# Substitutions in a minibinder against an Oligoflexus TniQ family protein

The target is a TniQ family protein from Oligoflexus sp.

Target sequence: MSEGWPLHPTPYDHELLSQWIRRIAKVYGVSYYDFCQRVLGLDRIERLHLDYQPSEKTLDILSKGTRQPIELLRERNVTAQSHLIEKELEKGGSGDPELIWKITKNLAGEGWPLPI

Starting binder sequence: EIKIRSKIFFQPIQRIIKKLEKVSSLKKPKKLEDGDLLIALQKFKSGDVIVRVKLLKTKKGNEKLRIEREDSKEKKSLDIELNDDGSVTIKEN

Computed backbone of the complex, before any changes:
């Protein structure tokens, strides 16, 4: 069967899918756009939707290439991370401020979601 | 097309700010001594951490959201500014 890719950075905690893919592309010395098109087979619209509605085909390619469980990759989107931070905030003072900070930073950062 | 990305990004941050306001210990926004507006404050038991959301007005007339995280050792902030063209500028301090 297809083996994993020879080099792949592990995703950071709560990192969005596009953020992680950008780091993978950088390791291989190719542009994010080239990696998405040539390795993941994404057109422009699919690339723009990575952090909202990645296809199962895309997740499967990433899972096999990086040996990451596909279940964990399904969680690396704006909707799931927003839900997680909202749930944590509902705990009030009993919540985890480091988790809140990390997710807020990731949602504010380079993993900007696509138009719908 | 570039502005489309900033619009979607802004929504998740708006949701976080709204939730922080809901759980905040503040009953209403508080004007600070420096003229900034404190709109949310949450204290966390873990690490004695305080998170604040502030609305800042720049001298150019723009508005900037500042999310602060402070404990006994350090203070960090994330500044989010919505530009006139609809794009967003983000700076971590």
């Amino acid at each position: 069967m297809s083996e994993g890719w020879p080099l792949h950075p592990t995703p950071y905690d709560h990192e969005l899918l596009s953020q992680w893919i950008r780091r993978i592309a950088k390791v291989y010395g190719v542009s994010y756009y080239d990696f998405c098109q040539r390795v993941l087979g994404l057109d422009r619209i699919e690339r723009l939707h990575l952090d909202y509605q990645p296809s199962e085909k895309t997740l499967d390619i990433l899972s096999k290439g990086t040996r990451q469980p596909i279940e964990l990759l399904r969680e690396r989107n704006v909707t799931a991370q927003s839900h997680l931070i909202e749930k944590e905030l509902e705990k009030g003072g009993s919540g985890d401020p480091e988790l809140i900070w990390k997710i807020t930073k990731n949602l504010a950062g380079e993993g900007w979601p696509l138009p719908i | 097309e570039i502005k489309i990305r900033s619009k979607i990004f802004f929504q998740p941050i708006q949701r976080i700010i709204k939730k922080l306001e809901k759980v905040s210990s503040l009953k209403k926004p508080k004007k600070l001594e420096d003229g900034d507006l404190l709109i949310a404050l949450q204290k966390f038991k873990s690490g004695d951490v305080i998170v604040r959301v502030k609305l800042l007005k720049t001298k150019k007339g723009n508005e900037k959201l500042r999310i602060e995280r402070e404990d006994s050792k350090e203070k960090k902030s994330l500044d989010i500014e919505l530009n006139d063209d609809g794009s967003v500028t983000i700076k971590e301090n």

All structures and binding outcomes here come from computational prediction, and none has been measured.

Step 1. F9W/K76M/L78R/E92P has far lower predicted affinity than the starting design, which remains the template. The variant cannot be placed reliably on the target. In the template, binder Phe9 lies against target Leu107 and Trp112, Lys76 and Leu78 both meet target Trp101, and Glu92 pairs with target Lys105. A charge at nonpolar position 78 and a proline in a strand are both plausible causes.

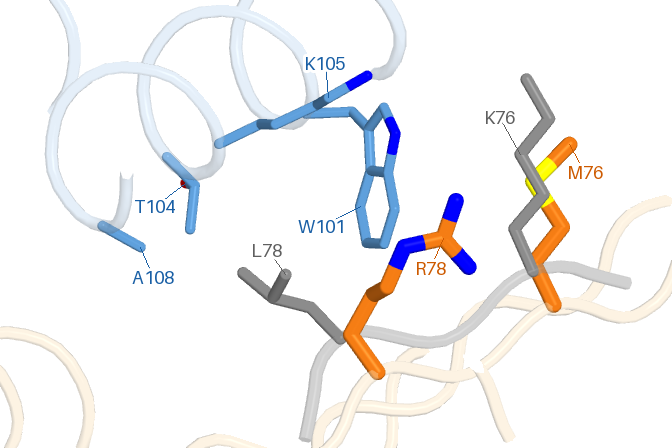
L78R and K76M are overlaid on the template's pose near target Trp101, Thr104, Lys105 and Ala108, with old side chains gray, new ones orange and target residues blue. The close-ups each come from a single predicted structure, whose polar contacts are dashed; the discussion ignores those that don't recur across predictions.

Step 2. P12E/R52T improves predicted binding and becomes the template. Pro12, in the binder's first helix, touches only target Val78. Glu12 keeps that contact and reaches target Thr79 and Ser82, hydrogen bonding to both. Binder Ser6 gains a hydrogen bond to target Tyr52, while Leu20 loses target Leu89. Binder position 52 has no lasting contact either way, so a carboxylate matched to the target's hydroxyls is the likelier source of the gain.

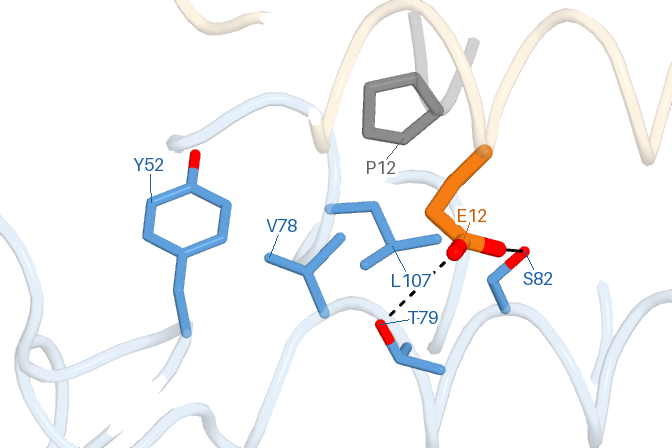
P12E is shown with target Val78, Thr79 and Ser82.

Step 3. S46D/V51A/S77T/L78H is predicted to engage the target much less strongly than the template and is dropped. No dependable binding mode emerges. In the template, binder Ser46 and Val51 rest on target Pro97, Ser77 grazes target Trp101, and Leu78 covers target Trp101, Thr104 and Ala108. This is another loss involving a polar replacement for Leu78, though a charge or a smaller side chain beside Pro97 could also contribute.

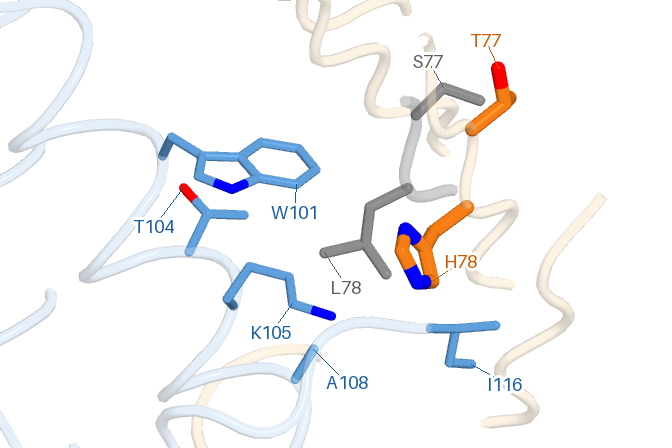
L78H and S77T are overlaid on the template's pose near target Trp101, Thr104, Lys105 and Ala108.

Step 4. K76E/I80F, modelled in complex with the target, appears to be a stronger binder and is carried forward. Both sites lie on the binder's sixth strand. Ile80 only brushes target Thr104, whereas the larger Phe80 spreads over Thr104, Leu107 and Ala108. Glu76 keeps the contact with target Trp101 and adds a salt bridge to Lys105. Binder Phe9 also picks up target Tyr52. Better nonpolar coverage and the charge pairing could each help.

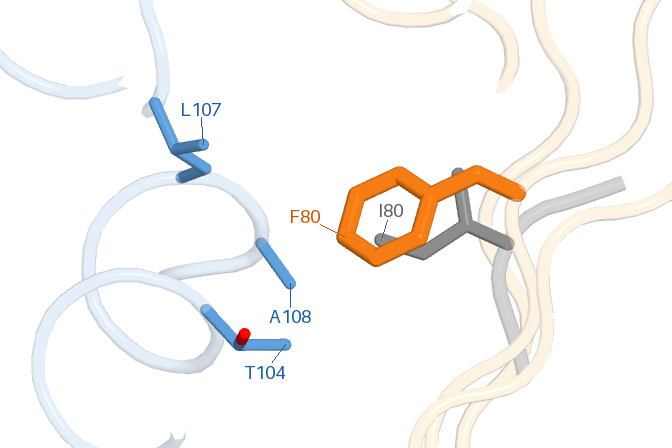
I80F is shown with target Thr104, Leu107 and Ala108.

Step 5. One would expect Q42L/E92K to bind more weakly than the template, and it is set aside. Leu42, on the binder's third strand, meets target Gly92 just as Gln42 does. Glu92, by now only marginally touching target Lys105, becomes a lysine paired with target Glu110, while binder Glu76 loses its bridge to Lys105. Binder Leu20 and Phe44 gain packing, so the contacts give no clear reason for the decline.

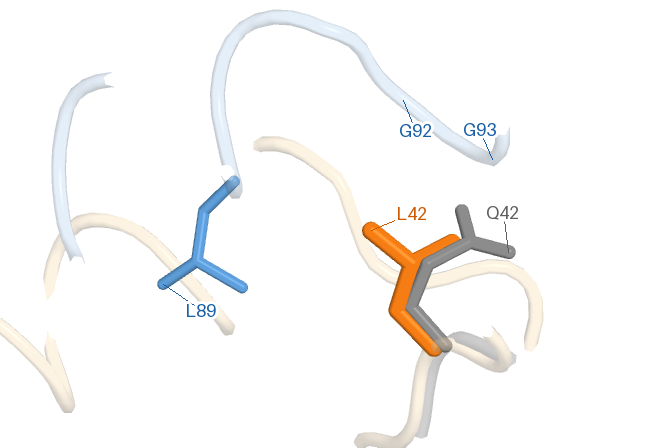
Q42L is shown with target Leu89, Gly92 and Gly93.

Step 6. R5E/V23K/R69Y/F80I lowers predicted affinity, and the template stands. Binder Ile80 fails to hold the target patch that Phe80 covers, which supports a role for the ring. At helix position 23, lysine gives up valine's packing on target Leu89 for Glu90 and its backbone. Tyr69 keeps target Trp101 but loses arginine's bridge to Glu98, and position 5 has no stable contact. Lost nonpolar packing is a reasonable explanation, especially as binder Phe9 also leaves target Tyr52.

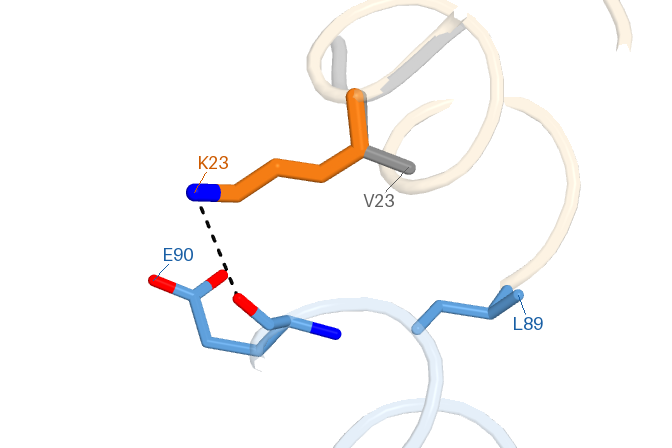
V23K is shown with target Leu89 and Glu90.

Step 7. R5S/R15K/V51L/R69Y hardly moves predicted binding and is not adopted. Binder Arg15 hydrogen bonds to target His83 and bridges to Glu86, but Lys15 scarcely reaches Glu86. Tyr69 again forfeits the bridge to target Glu98, and position 5 stays free. Leu51, on the fourth strand, extends valine's coverage of target Pro97 and Ile100 to Trp101. Either these salt bridges matter little or the extra packing offsets them.

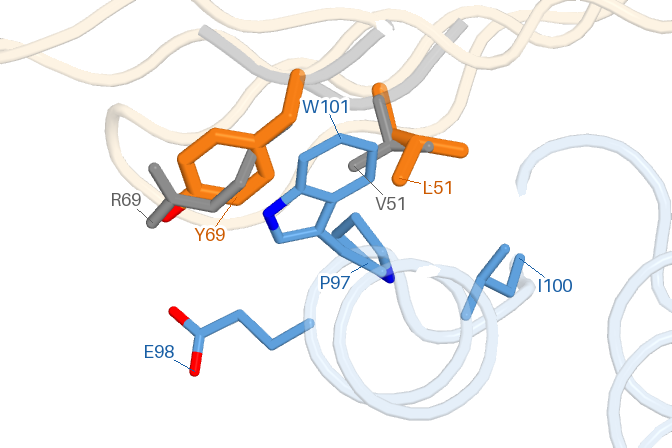
V51L and R69Y are shown with target Pro97, Glu98, Ile100 and Trp101.

Step 8. S6F/E68Y/R69K/I90L is predicted to engage the target about as strongly as the template, which is retained. In a binder loop, Phe6 trades serine's hydrogen bond to target Tyr52 for wider packing across Leu48, His49 and Tyr52. Lys69 keeps target Trp101 without the Glu98 bridge, Tyr68 loses a marginal touch on Trp101, and Leu90 sits on target Ala108 as Ile90 does. Binder Glu12 loses its bond to target Ser82 and Phe80 loses Leu107, so gains and losses may cancel.

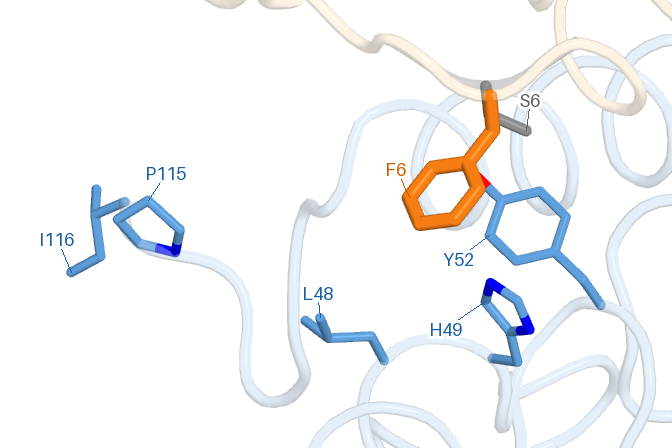
S6F is shown with target Leu48, His49 and Tyr52.

Step 9. E1S/I50T/L78I/E92K looks like a stronger binder in the model and becomes the template. Binder Ile78 covers the same target residues as leucine: Trp101, Thr104, Lys105 and Ala108. Lys92 lightly touches target Glu110 instead of Lys105, and positions 1 and 50 make no lasting contact. Binder Glu76 loses its salt bridge and Val49 leaves target Pro97. The contacts do not account for the gain, but E92K is evidently not always harmful, which casts some suspicion on Q42L in step 5.

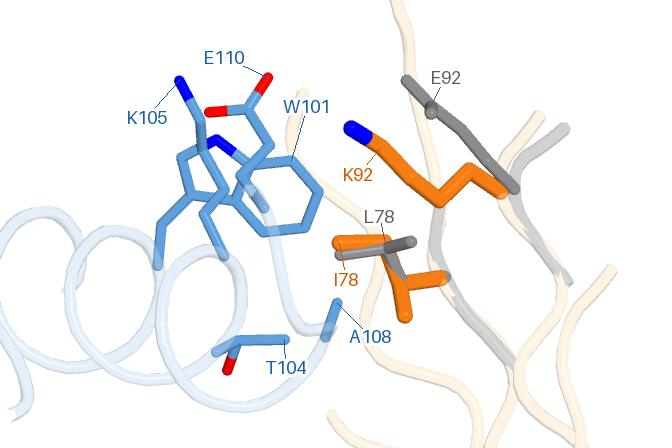
L78I and E92K are shown with target Trp101, Thr104, Lys105, Ala108 and Glu110.

Step 10. Q42N/F44E would be expected to bind more weakly and is dropped. Binder Phe44 lies across target Leu89, Gly93, Gly95, Pro97 and Ile100. Glu44 keeps these neighbours and hydrogen bonds to the backbone from Gly93 to Gly95, but such bonds may not repay the cost of putting a charge against nonpolar side chains. The shorter Asn42 leaves target Gly92. Contacts also shift farther away: binder Glu12 loses target Val78 and its bond to Thr79, while Arg5 gains a bridge to target Asp51.

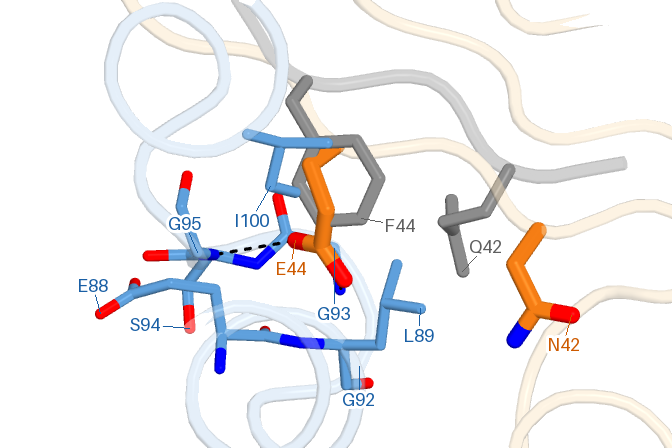
F44E and Q42N are shown with target Leu89, Gly92, Gly93, Ser94, Gly95 and Ile100.

Step 11. F9E/E12K/K19L/F44I decreases predicted affinity and is not kept. Along the binder helix, Glu9 swaps the ring's packing on target Tyr52 and Val78 for a hydrogen bond to Tyr52. Lys12 removes a like-charge approach to target Glu86 but loses the bonds to Thr79 and Ser82. Leu19 still packs but cannot bridge to target Glu90. On the strand, Ile44 falls short of target Leu89. Every substitution surrenders something, so none can be singled out.

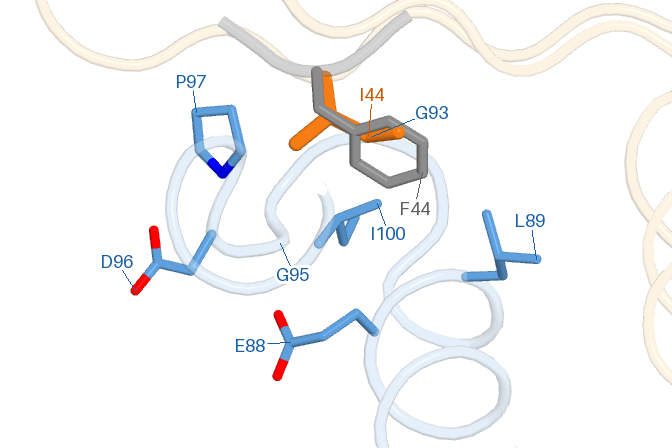
F44I is shown with target Leu89, Gly93, Gly95, Pro97 and Ile100.

Step 12. E76M/I78L leaves predicted binding essentially unchanged, and the template stays. Binder Met76 meets target Trp101 as glutamate does, Leu78 matches the contacts of Ile78, and Lys92 forms a bridge to target Glu110. Leucine and isoleucine seem interchangeable here, which argues against L78I alone explaining step 9.

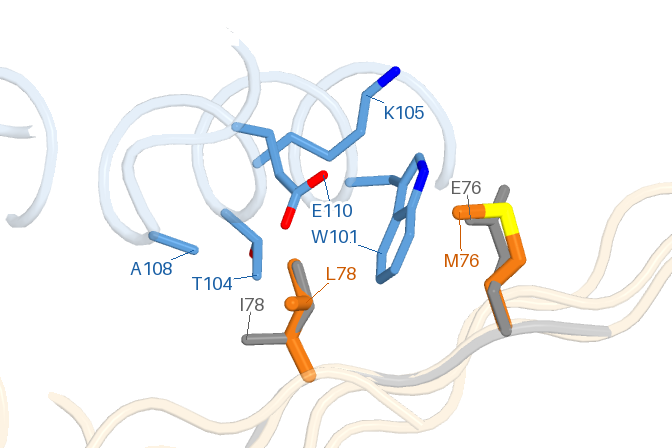
I78L and E76M are shown with target Trp101, Thr104, Lys105, Ala108 and Glu110.

Step 13. K3V/E76W is predicted to bind about as strongly as the template and is not adopted. On the binder's first strand, Val3 loses lysine's faint contact with target Pro115. Trp76 lies against target Trp101 but finds no further partner despite its size. Position 76 appears to accept very different side chains.

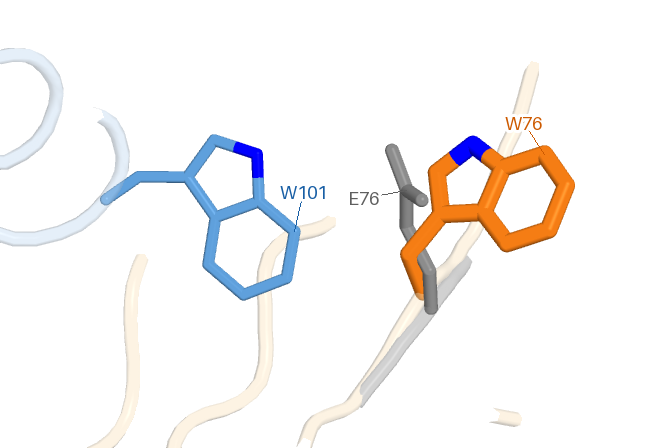
E76W is shown with target Trp101.

Step 14. L20F/R69F appears weaker in the modelled complex and is set aside. Binder Phe20 packs against target Leu89, which leucine hardly reaches, but binder Lys19 and Val23 both lose Leu89, and Val51 loses target Ile100. Phe69 keeps target Trp101 without the Glu98 bridge. Since that bridge also disappears in steps 7 and 8 with no net cost, crowding by Phe20 is a plausible contributor.

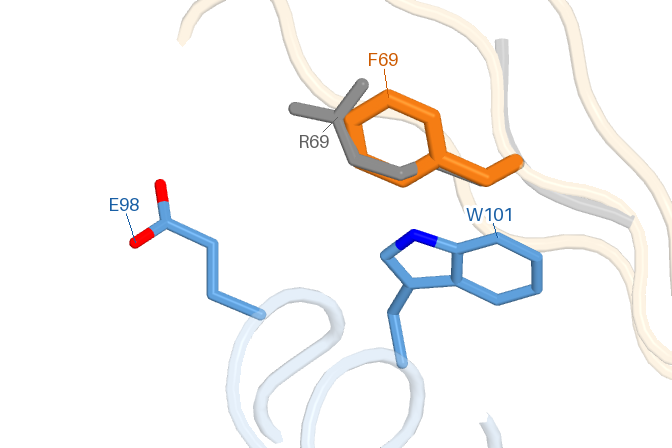
R69F is shown with target Glu98 and Trp101.

Step 15. F44N/F80W would be expected to bind far more weakly and is dropped. The model finds no trustworthy placement for it. Both substitutions replace binder rings with broad contacts: Phe44 between target Leu89 and Ile100, and Phe80 on target Thr104, Leu107 and Ala108. Asparagine may be too small and polar, or tryptophan too bulky, and this pair cannot separate the two.

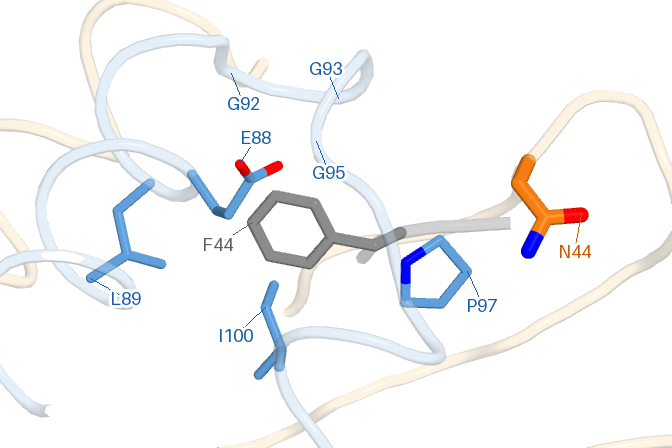
F44N is overlaid on the template's pose near target Leu89, Gly93, Gly95, Pro97 and Ile100.

Step 16. F9I/L20I sharply reduces predicted affinity, and the template is retained. Binder Ile9 keeps target Tyr52 but exchanges Val78 for Trp112, while Ile20, like leucine, only skims target Leu89. Binder Ser6 and Lys92 even gain hydrogen bonds. These modest changes explain little of so large a drop. Loss of the ring may matter, as may placing two β-branched residues in a helix.

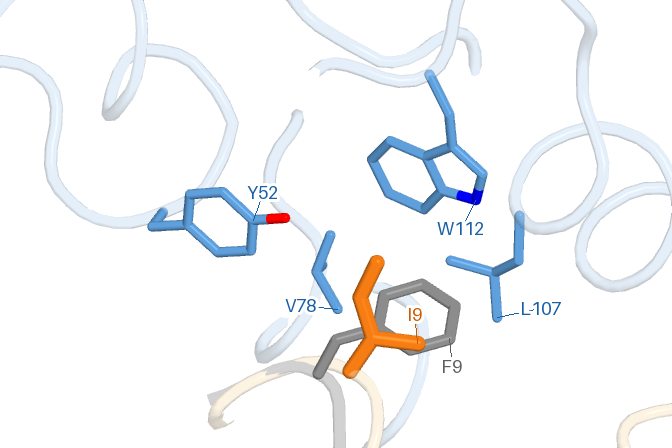
F9I is shown with target Tyr52, Val78, Leu107 and Trp112.

The best design is the template from step 9, which carries E1S/P12E/I50T/R52T/K76E/L78I/I80F/E92K. It is predicted to bind far better than the starting design, with a confidently modelled interface.

Final binder sequence: SIKIRSKIFFQEIQRIIKKLEKVSSLKKPKKLEDGDLLIALQKFKSGDVTVTVKLLKTKKGNEKLRIEREDSKEKESIDFELNDDGSVTIKKN

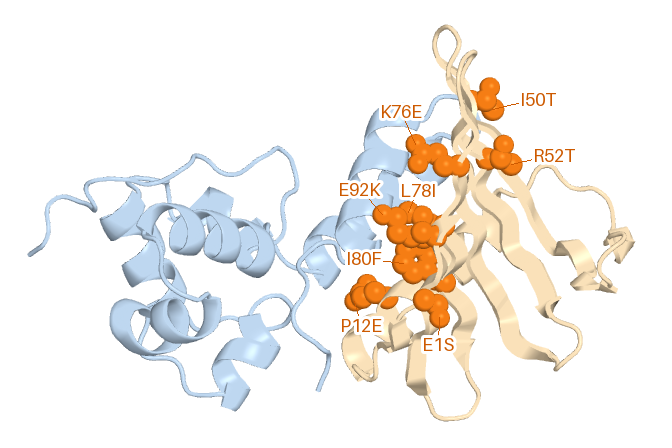
The final complex is shown with the target pale blue, the binder pale orange and the side chains that differ from the start as orange spheres.

The predictions favor a binder that covers the target's nonpolar patches with both a helix and a sheet, although no substitution is tested alone. On the helix, they favor phenylalanine at position 9 against target Tyr52 and Val78, and glutamate at 12 accepting hydrogen bonds from target Thr79 and Ser82. Binder Ile16 and Val23 supply aliphatic packing on target Ile85 and Leu89, while Arg15 and Lys19 complement target Glu86 and Glu90.

On the sheet, they favor phenylalanine at 44 across the target's glycine-rich loop and the flanking Leu89, Pro97 and Ile100, with valine or leucine at 51. The target helix from Trp101 to Ala108 appears to want leucine or isoleucine at binder position 78, phenylalanine at 80 and an aliphatic residue at 90. Binder positions 6, 69 and 76 look more permissive, and individual salt bridges can be lost without a net predicted cost.

The changes to avoid are polar or charged residues at 44 and 78 and the replacement of Phe9, Phe44 or Phe80, since every variant containing one of these is predicted to bind more weakly. Changes at Leu20 and Gln42 also appear only in weaker predictions. Added hydrogen bonds seem most useful where they preserve the existing nonpolar packing.